The site on this target, a carrier domain-containing protein from Dictyobacter, posed an awkward chemical problem. Its helices and loops put leucines and isoleucines right beside charged groups, many of them acidic. Covering such a surface buries greasy side chains but also strips water from their polar neighbours.

Target sequence: MTHNSREQDIYPRVATIIRHQVDEDDEITLDTDLLTDLGIESLSFIEIGLAMEKAFGQQFPIADLKRCTTVGDLVQLVIKKVPEEEAASK

Starting nanobody (VHH): QVQLQESGGGLVQAGGSLRLSCAASGRDINLSAMAWFRQTPGKEREFVAAISASGDATLYADSVKGRLTISRGNAKNTVSLQMNVLKPDDTAVYYCAAEDRKGGRPHDYWGQGTQVTVSS

Predicted starting complex, target first:
Amino acid sequence: MTHNSREQDIYPRVATIIRHQVDEDDEITLDTDLLTDLGIESLSFIEIGLAMEKAFGQQFPIADLKRCTTVGDLVQLVIKKVPEEEAASK
Amino acid sequence: QVQLQESGGGLVQAGGSLRLSCAASGRDINLSAMAWFRQTPGKEREFVAAISASGDATLYADSVKGRLTISRGNAKNTVSLQMNVLKPDDTAVYYCAAEDRKGGRPHDYWGQGTQVTVSS
Repeated sequence: MTHNSREQDIYPRVATIIRHQVDEDDEITLDTDLLTDLGIESLSFIEIGLAMEKAFGQQFPIADLKRCTTVGDLVQLVIKKVPEEEAASK
Repeated sequence: QVQLQESGGGLVQAGGSLRLSCAASGRDINLSAMAWFRQTPGKEREFVAAISASGDATLYADSVKGRLTISRGNAKNTVSLQMNVLKPDDTAVYYCAAEDRKGGRPHDYWGQGTQVTVSS
């Protein structure tokens, strides 16, 4: 499975988490900016990190989450941190 | 509108323990996560620990894992930080923070801070 294939599997799950956190109706894409498009900043990353831990079974350090600029950055973080078997189970 | 009040800070010897508490008050608040941050003079605030609204999930900075424990308090919109095996490097002002999601967009609130001083 390539990174693009994992991206396609993981993106919908990350996007769902984000929609729940920001109560957003608009289309979210990999290029959607977390701060400027969605208003996600400091404490919002705490809830996103907690929700991602529930979804993917791994803890995501807040410093790593805050370095993400786009939704795609969050997806790549999941790919980097989460073994393929655990990601697939969710 | 939302006020956060920290308590429990003080002076303690290295290896000792303190328990911090934070209570949120206000009308029509809808808090999601609550968290602790700390700051030393001249540095940016550093994340310490966070807990989900339900209390089911927690996050910790690597520097405090195994020594500090965040938990929900008995009262609504309260959190505690149990601080064990304290080190001089833990000396800082500890801030409680909460995200209010009323009105669809998140809005962050911060307490005034409580001083923790760990002497060697």

All structures and outcomes here were predicted by a model, and none was measured. Numbering runs sequentially along each chain, without an antibody scheme. Each mutant was compared with the template, meaning the best design so far. At first that was the starting nanobody, which the model could not place on the target with confidence.

## Mutant 1: A97V and D108G

These CDR3 swaps enlarged the binder's A97 and removed the acid at D108. Neither original residue had reliable contacts. The modelled interaction got weaker. The binding mode stayed uncertain, and this mutant alone could not separate the two effects.

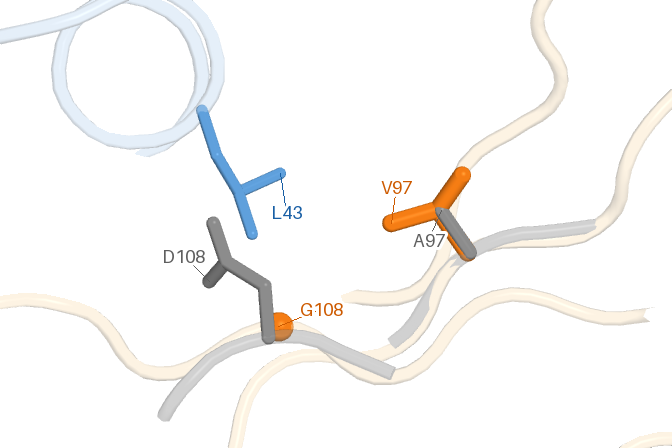
A97V and D108G near target L43, with the old binder overlaid on the new pose; old side chains are gray, new ones orange and target residues blue. Only one of the repeated predictions is pictured each time, with dashes for its possible hydrogen bonds; some don't hold up in repeat predictions, and the text doesn't count them.

## Mutant 2: A33R

In CDR1, the binder's A33, which had no established partner, became arginine. The modelled interface deteriorated. No dependable pose emerged, so adding a positive charge here was evidently not enough to engage this acidic target.

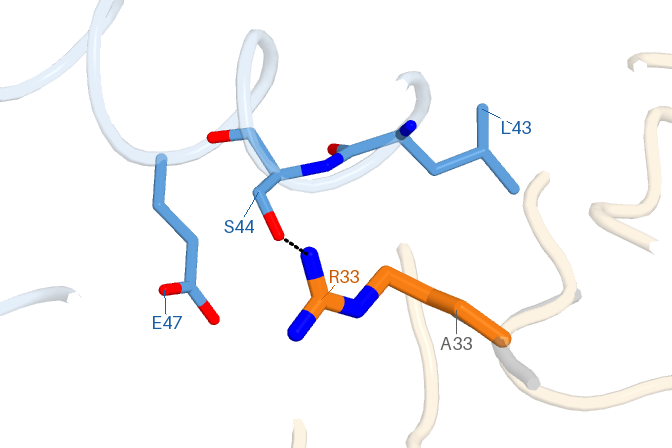
A33R with target L43, S44 and E47, the old binder overlaid on the new pose.

## Mutant 3: A97N

The binder's A97, still without known contacts, was exchanged for a polar amide. This was predicted to destabilize the complex. With placement unresolved, I could only guess that the position had little room for a bigger side chain.

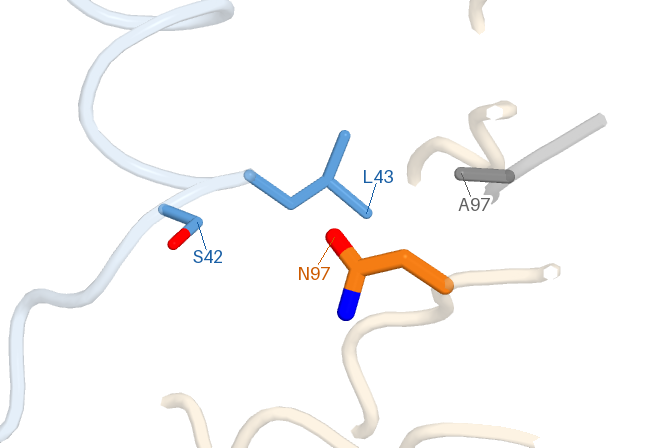
A97N beside target S42 and L43.

## Mutant 4: T58F

Phenylalanine replaced the binder's T58 in CDR2, where no contact could yet be trusted. The modelled interaction was about as strong as before, and the template stayed. F58 did make a backbone hydrogen bond to target Q59, but such a bond does not require an aromatic side chain.

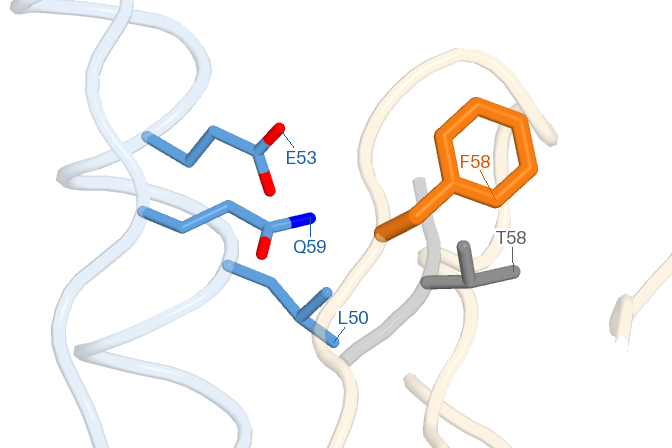
T58F with target L50, E53 and Q59.

## Mutant 5: A50G and R101G

Two binder residues with no assignable contacts, A50 in CDR2 and R101 in CDR3, were cut back to glycine. By the model, this mutant was less likely to bind. Its position remained uncertain. Lost side chains or a looser backbone might have been responsible, but neither swap was tested alone.

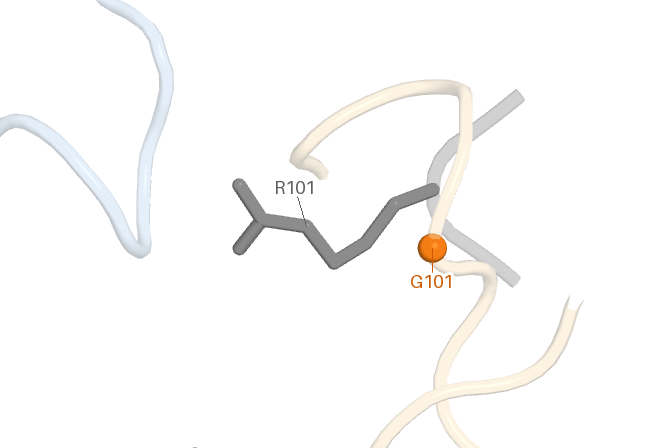
R101G, with the old binder overlaid on the new pose and no target residue close enough to draw.

## Mutant 6: L59F

The binder's L59 in CDR2, lacking a defined partner, was changed to phenylalanine. The modelled interface neither improved nor deteriorated appreciably. A larger hydrophobic group here did not settle the nanobody on the target.

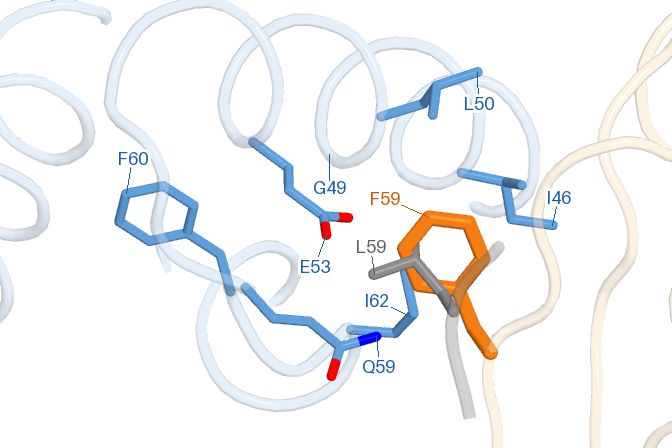
L59F among target residues including I46, L50, Q59 and I62.

## Mutant 7: L59S and G104L

This time the binder's L59 became serine, while G104 in CDR3 became leucine. Neither had been reliably placed against the target. The predicted stability of the complex was essentially unchanged, and the pose was still doubtful. Position 59 seemed tolerant at this stage, although the two swaps could have offset each other.

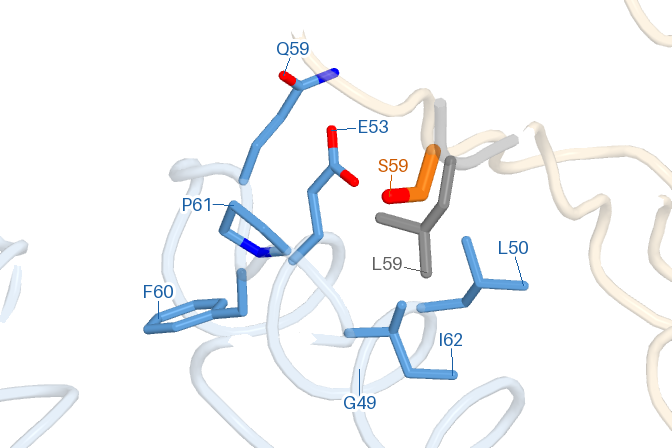
L59S near target residues including L50, E53, Q59 and I62.

## Mutant 8: S32F

A bulky ring replaced the hydroxyl of the binder's S32, a CDR1 residue with no established contacts. The modelled interaction weakened. There was no trustworthy geometry to explain why, though either crowding or the loss of a hydrogen-bonding group was plausible.

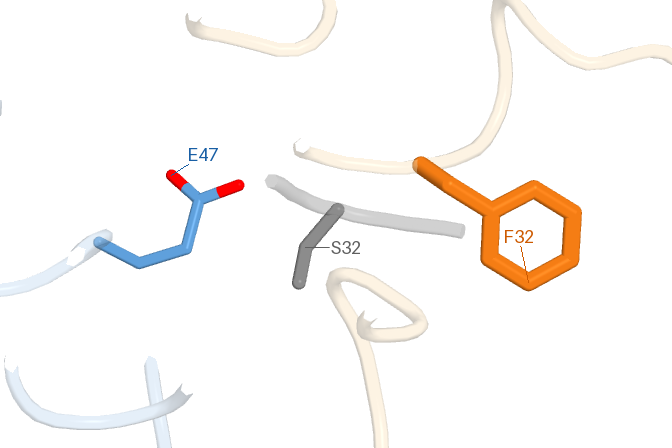
S32F next to target E47.

## Mutant 9: D108G

The binder's D108, still without a known partner, was swapped to glycine on its own. By the model, binding was about equally likely, and the pose stayed unresolved. This suggested that the loss in mutant 1 came from A97V or from the combination, which fitted the result for A97N.

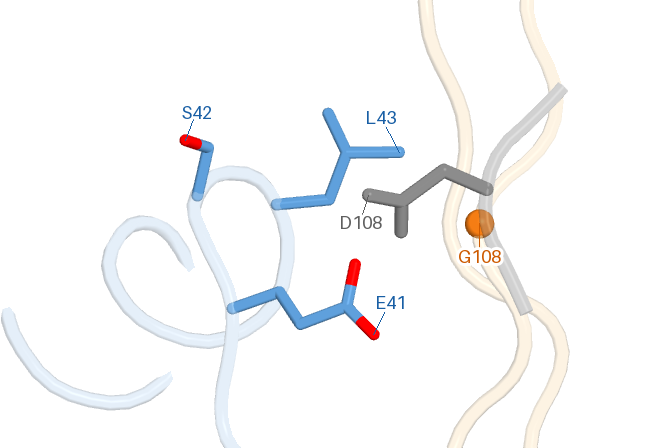
D108G with target E41, S42 and L43.

## Mutant 10: A33I and E99N

The binder's A33 became isoleucine, and E99 in CDR3 became asparagine. Neither had shown dependable contacts in the starting design. The modelled interface improved, and this mutant became the template.

The nanobody now had a confident pose. Its I33 lay against target I46, E47 and L50, while its N99 rested on target L43 and hydrogen bonded to target S44. Isoleucine plausibly covered the helix's hydrophobic face, and the neutral amide may have relieved repulsion from the acidic surface. Since the swaps came together, neither could take sole credit.

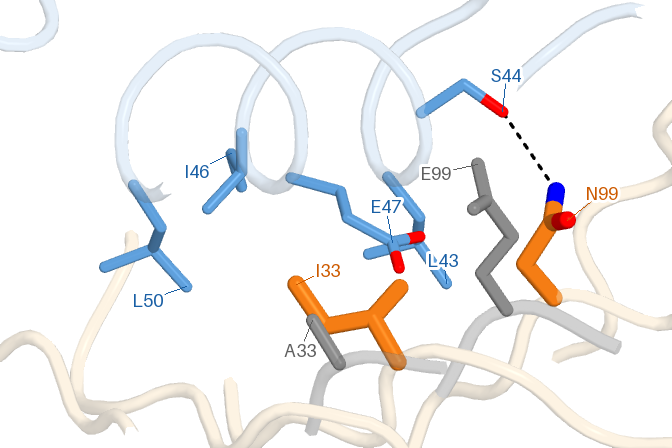
A33I and E99N against target L43, S44, I46, E47 and L50.

## Mutant 11: I33K

Lysine replaced the binder's I33, which had been in contact with target I46, E47 and L50. The modelled interaction got much weaker, and the confident pose disappeared. Although target E47 offered a possible salt bridge, the charge probably sat badly among the neighbouring hydrocarbon side chains. Arginine's earlier result pointed the same way.

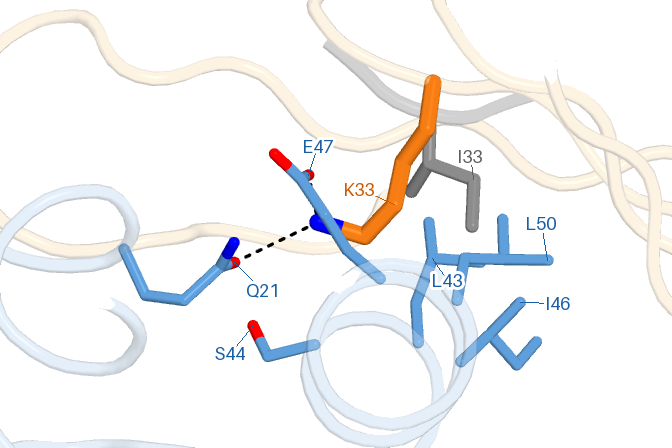
I33K with target residues including L43, I46, E47 and L50.

## Mutant 12: I33G

Glycine at binder position 33 removed the side chain that had covered target I46, E47 and L50. The swap was predicted to destabilize the complex, though less severely than lysine. Again the model could not place the nanobody reliably. Avoiding charge was apparently insufficient, and the position also needed nonpolar bulk.

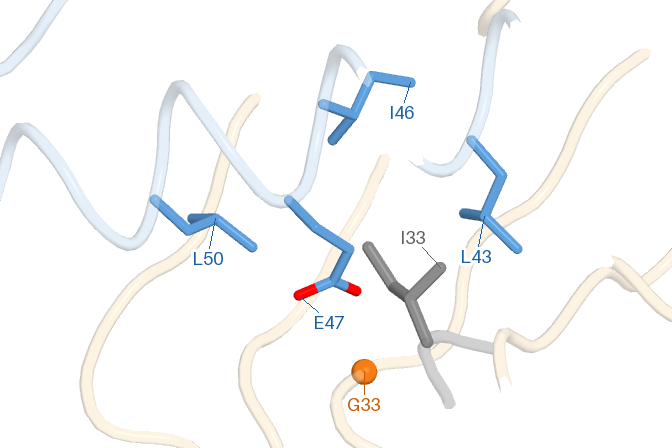
I33G facing target L43, I46, E47 and L50.

## Mutant 13: I33L

The binder's I33, which touched target I46, E47 and L50, was exchanged for its isomer leucine. The modelled interface held about level, so isoleucine stayed. L33 kept target I46 and E47 but traded L50 for L43, which the binder's W110 now reached too. Size and hydrophobicity seemed to matter more than exact branching.

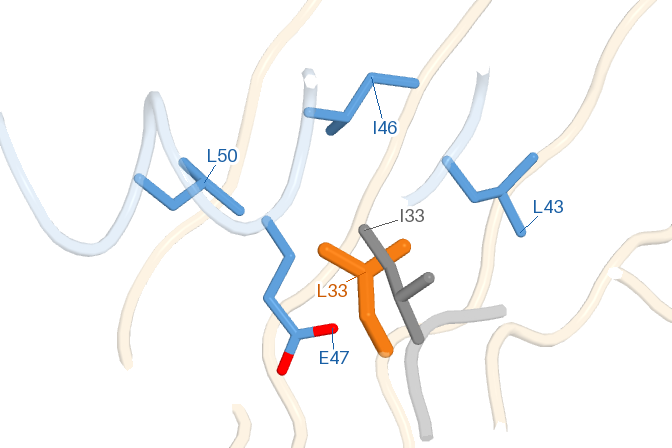
I33L against target L43, I46, E47 and L50.

## Mutant 14: N99S

Serine replaced the binder's N99, which had leaned on target L43 and hydrogen bonded to target S44. Predicted binding barely changed, and asparagine was retained.

S99 still touched target L43 but lost the hydrogen bond. Meanwhile, the binder's R101 gained a hydrogen bond to the backbone of target Q21, and its R105 met target L38. Either these contacts compensated or the lost bond had contributed little.

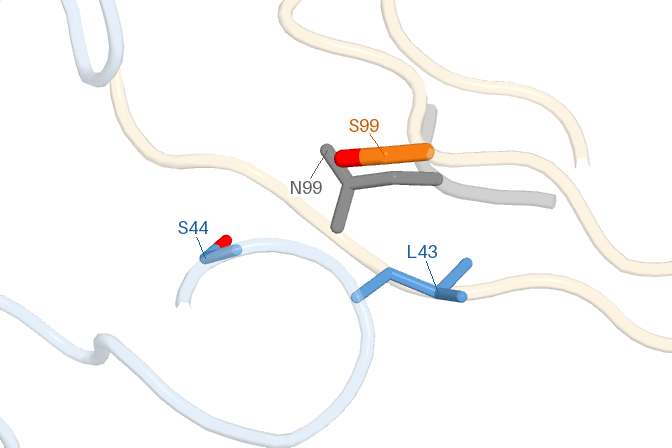
N99S beside target L43 and S44.

## Mutant 15: D108P

The binder's D108 had been pressing against target L43 and hydrogen bonding to its backbone. It was swapped to proline. The modelled interaction got much stronger, making this the new template.

P108 only grazed target L43, so its own contacts did not explain the gain. Elsewhere, the binder's F37 met target S42, its N99 gained a hydrogen bond to target E47, and its L59 shifted from target I62 to I46. Proline may have stiffened CDR3 in a favorable shape. Removing the acid could have helped too, but glycine had done that without benefit, albeit in the starting design.

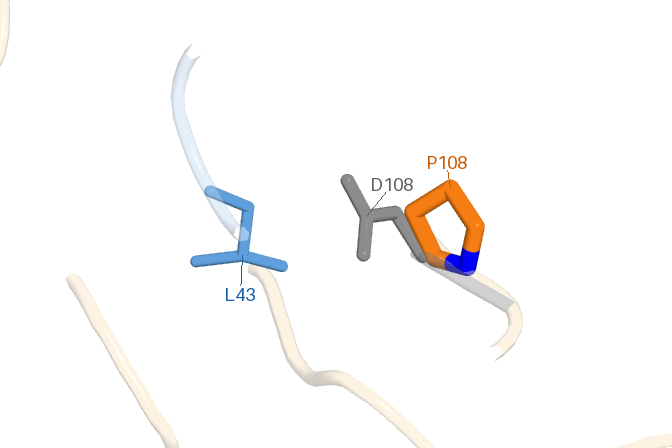
D108P near target L43, with the old binder overlaid on the new pose.

## Mutant 16: A57Y

In CDR2, the binder's A57 only brushed target L50 and E53. It became tyrosine. This was predicted to stabilize the complex, and the swap was kept.

Y57 lay across target L50, E53 and K54. Its ring probably covered the leucine and the hydrocarbon stems of the charged residues, which alanine was too short to do. The gain came despite the binder's D56 losing its salt bridge to target K54. The binder's L59 also left target I46 and L50 and returned to I62.

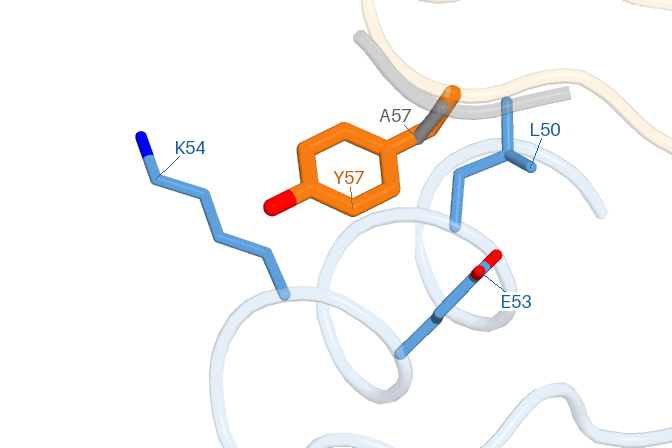
A57Y against target L50, E53 and K54.

## The best design and what the target wanted

Mutant 16 was the best overall, carrying A33I, A57Y, E99N and D108P. It had a confidently modelled interface and, by the model, was far more likely to bind than the starting nanobody.

Final sequence: QVQLQESGGGLVQAGGSLRLSCAASGRDINLSIMAWFRQTPGKEREFVAAISASGDYTLYADSVKGRLTISRGNAKNTVSLQMNVLKPDDTAVYYCAANDRKGGRPHPYWGQGTQVTVSS

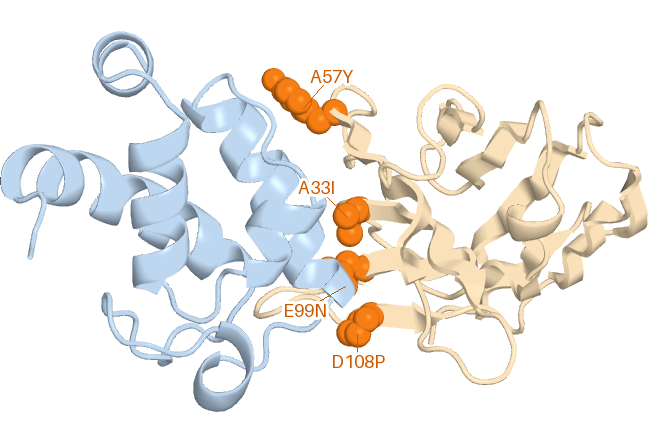
The whole final complex, with the target pale blue, the binder pale orange and side chains that differ from the start shown as orange spheres.

The predictions favored nonpolar cover over target L43, I46 and L50. Binder position 33 was central and suited isoleucine or leucine, while tyrosine at 57 extended the cover toward target E53 and K54. The binder's framework F37 and F47 also met target I46, with F47 and L59 reaching target I62.

Polar contacts surrounded that patch. Target E47 hydrogen bonded with the binder's S32, N99 and I33 backbone, and formed a salt bridge with its R101. The binder's R105 paired with target D23 and D26, and its T58 backbone bonded to target Q59. The arginines' individual contributions were never isolated.

In CDR3, the predictions favored proline at 108, probably for loop shape, and accepted a small neutral polar residue, asparagine or serine, at 99. They argued against positive charge or glycine at binder position 33. More tentatively, since those tests lacked a reliable pose, they also disfavored a bulky ring at 32 and enlarging the binder's A97, which ended up against target L43.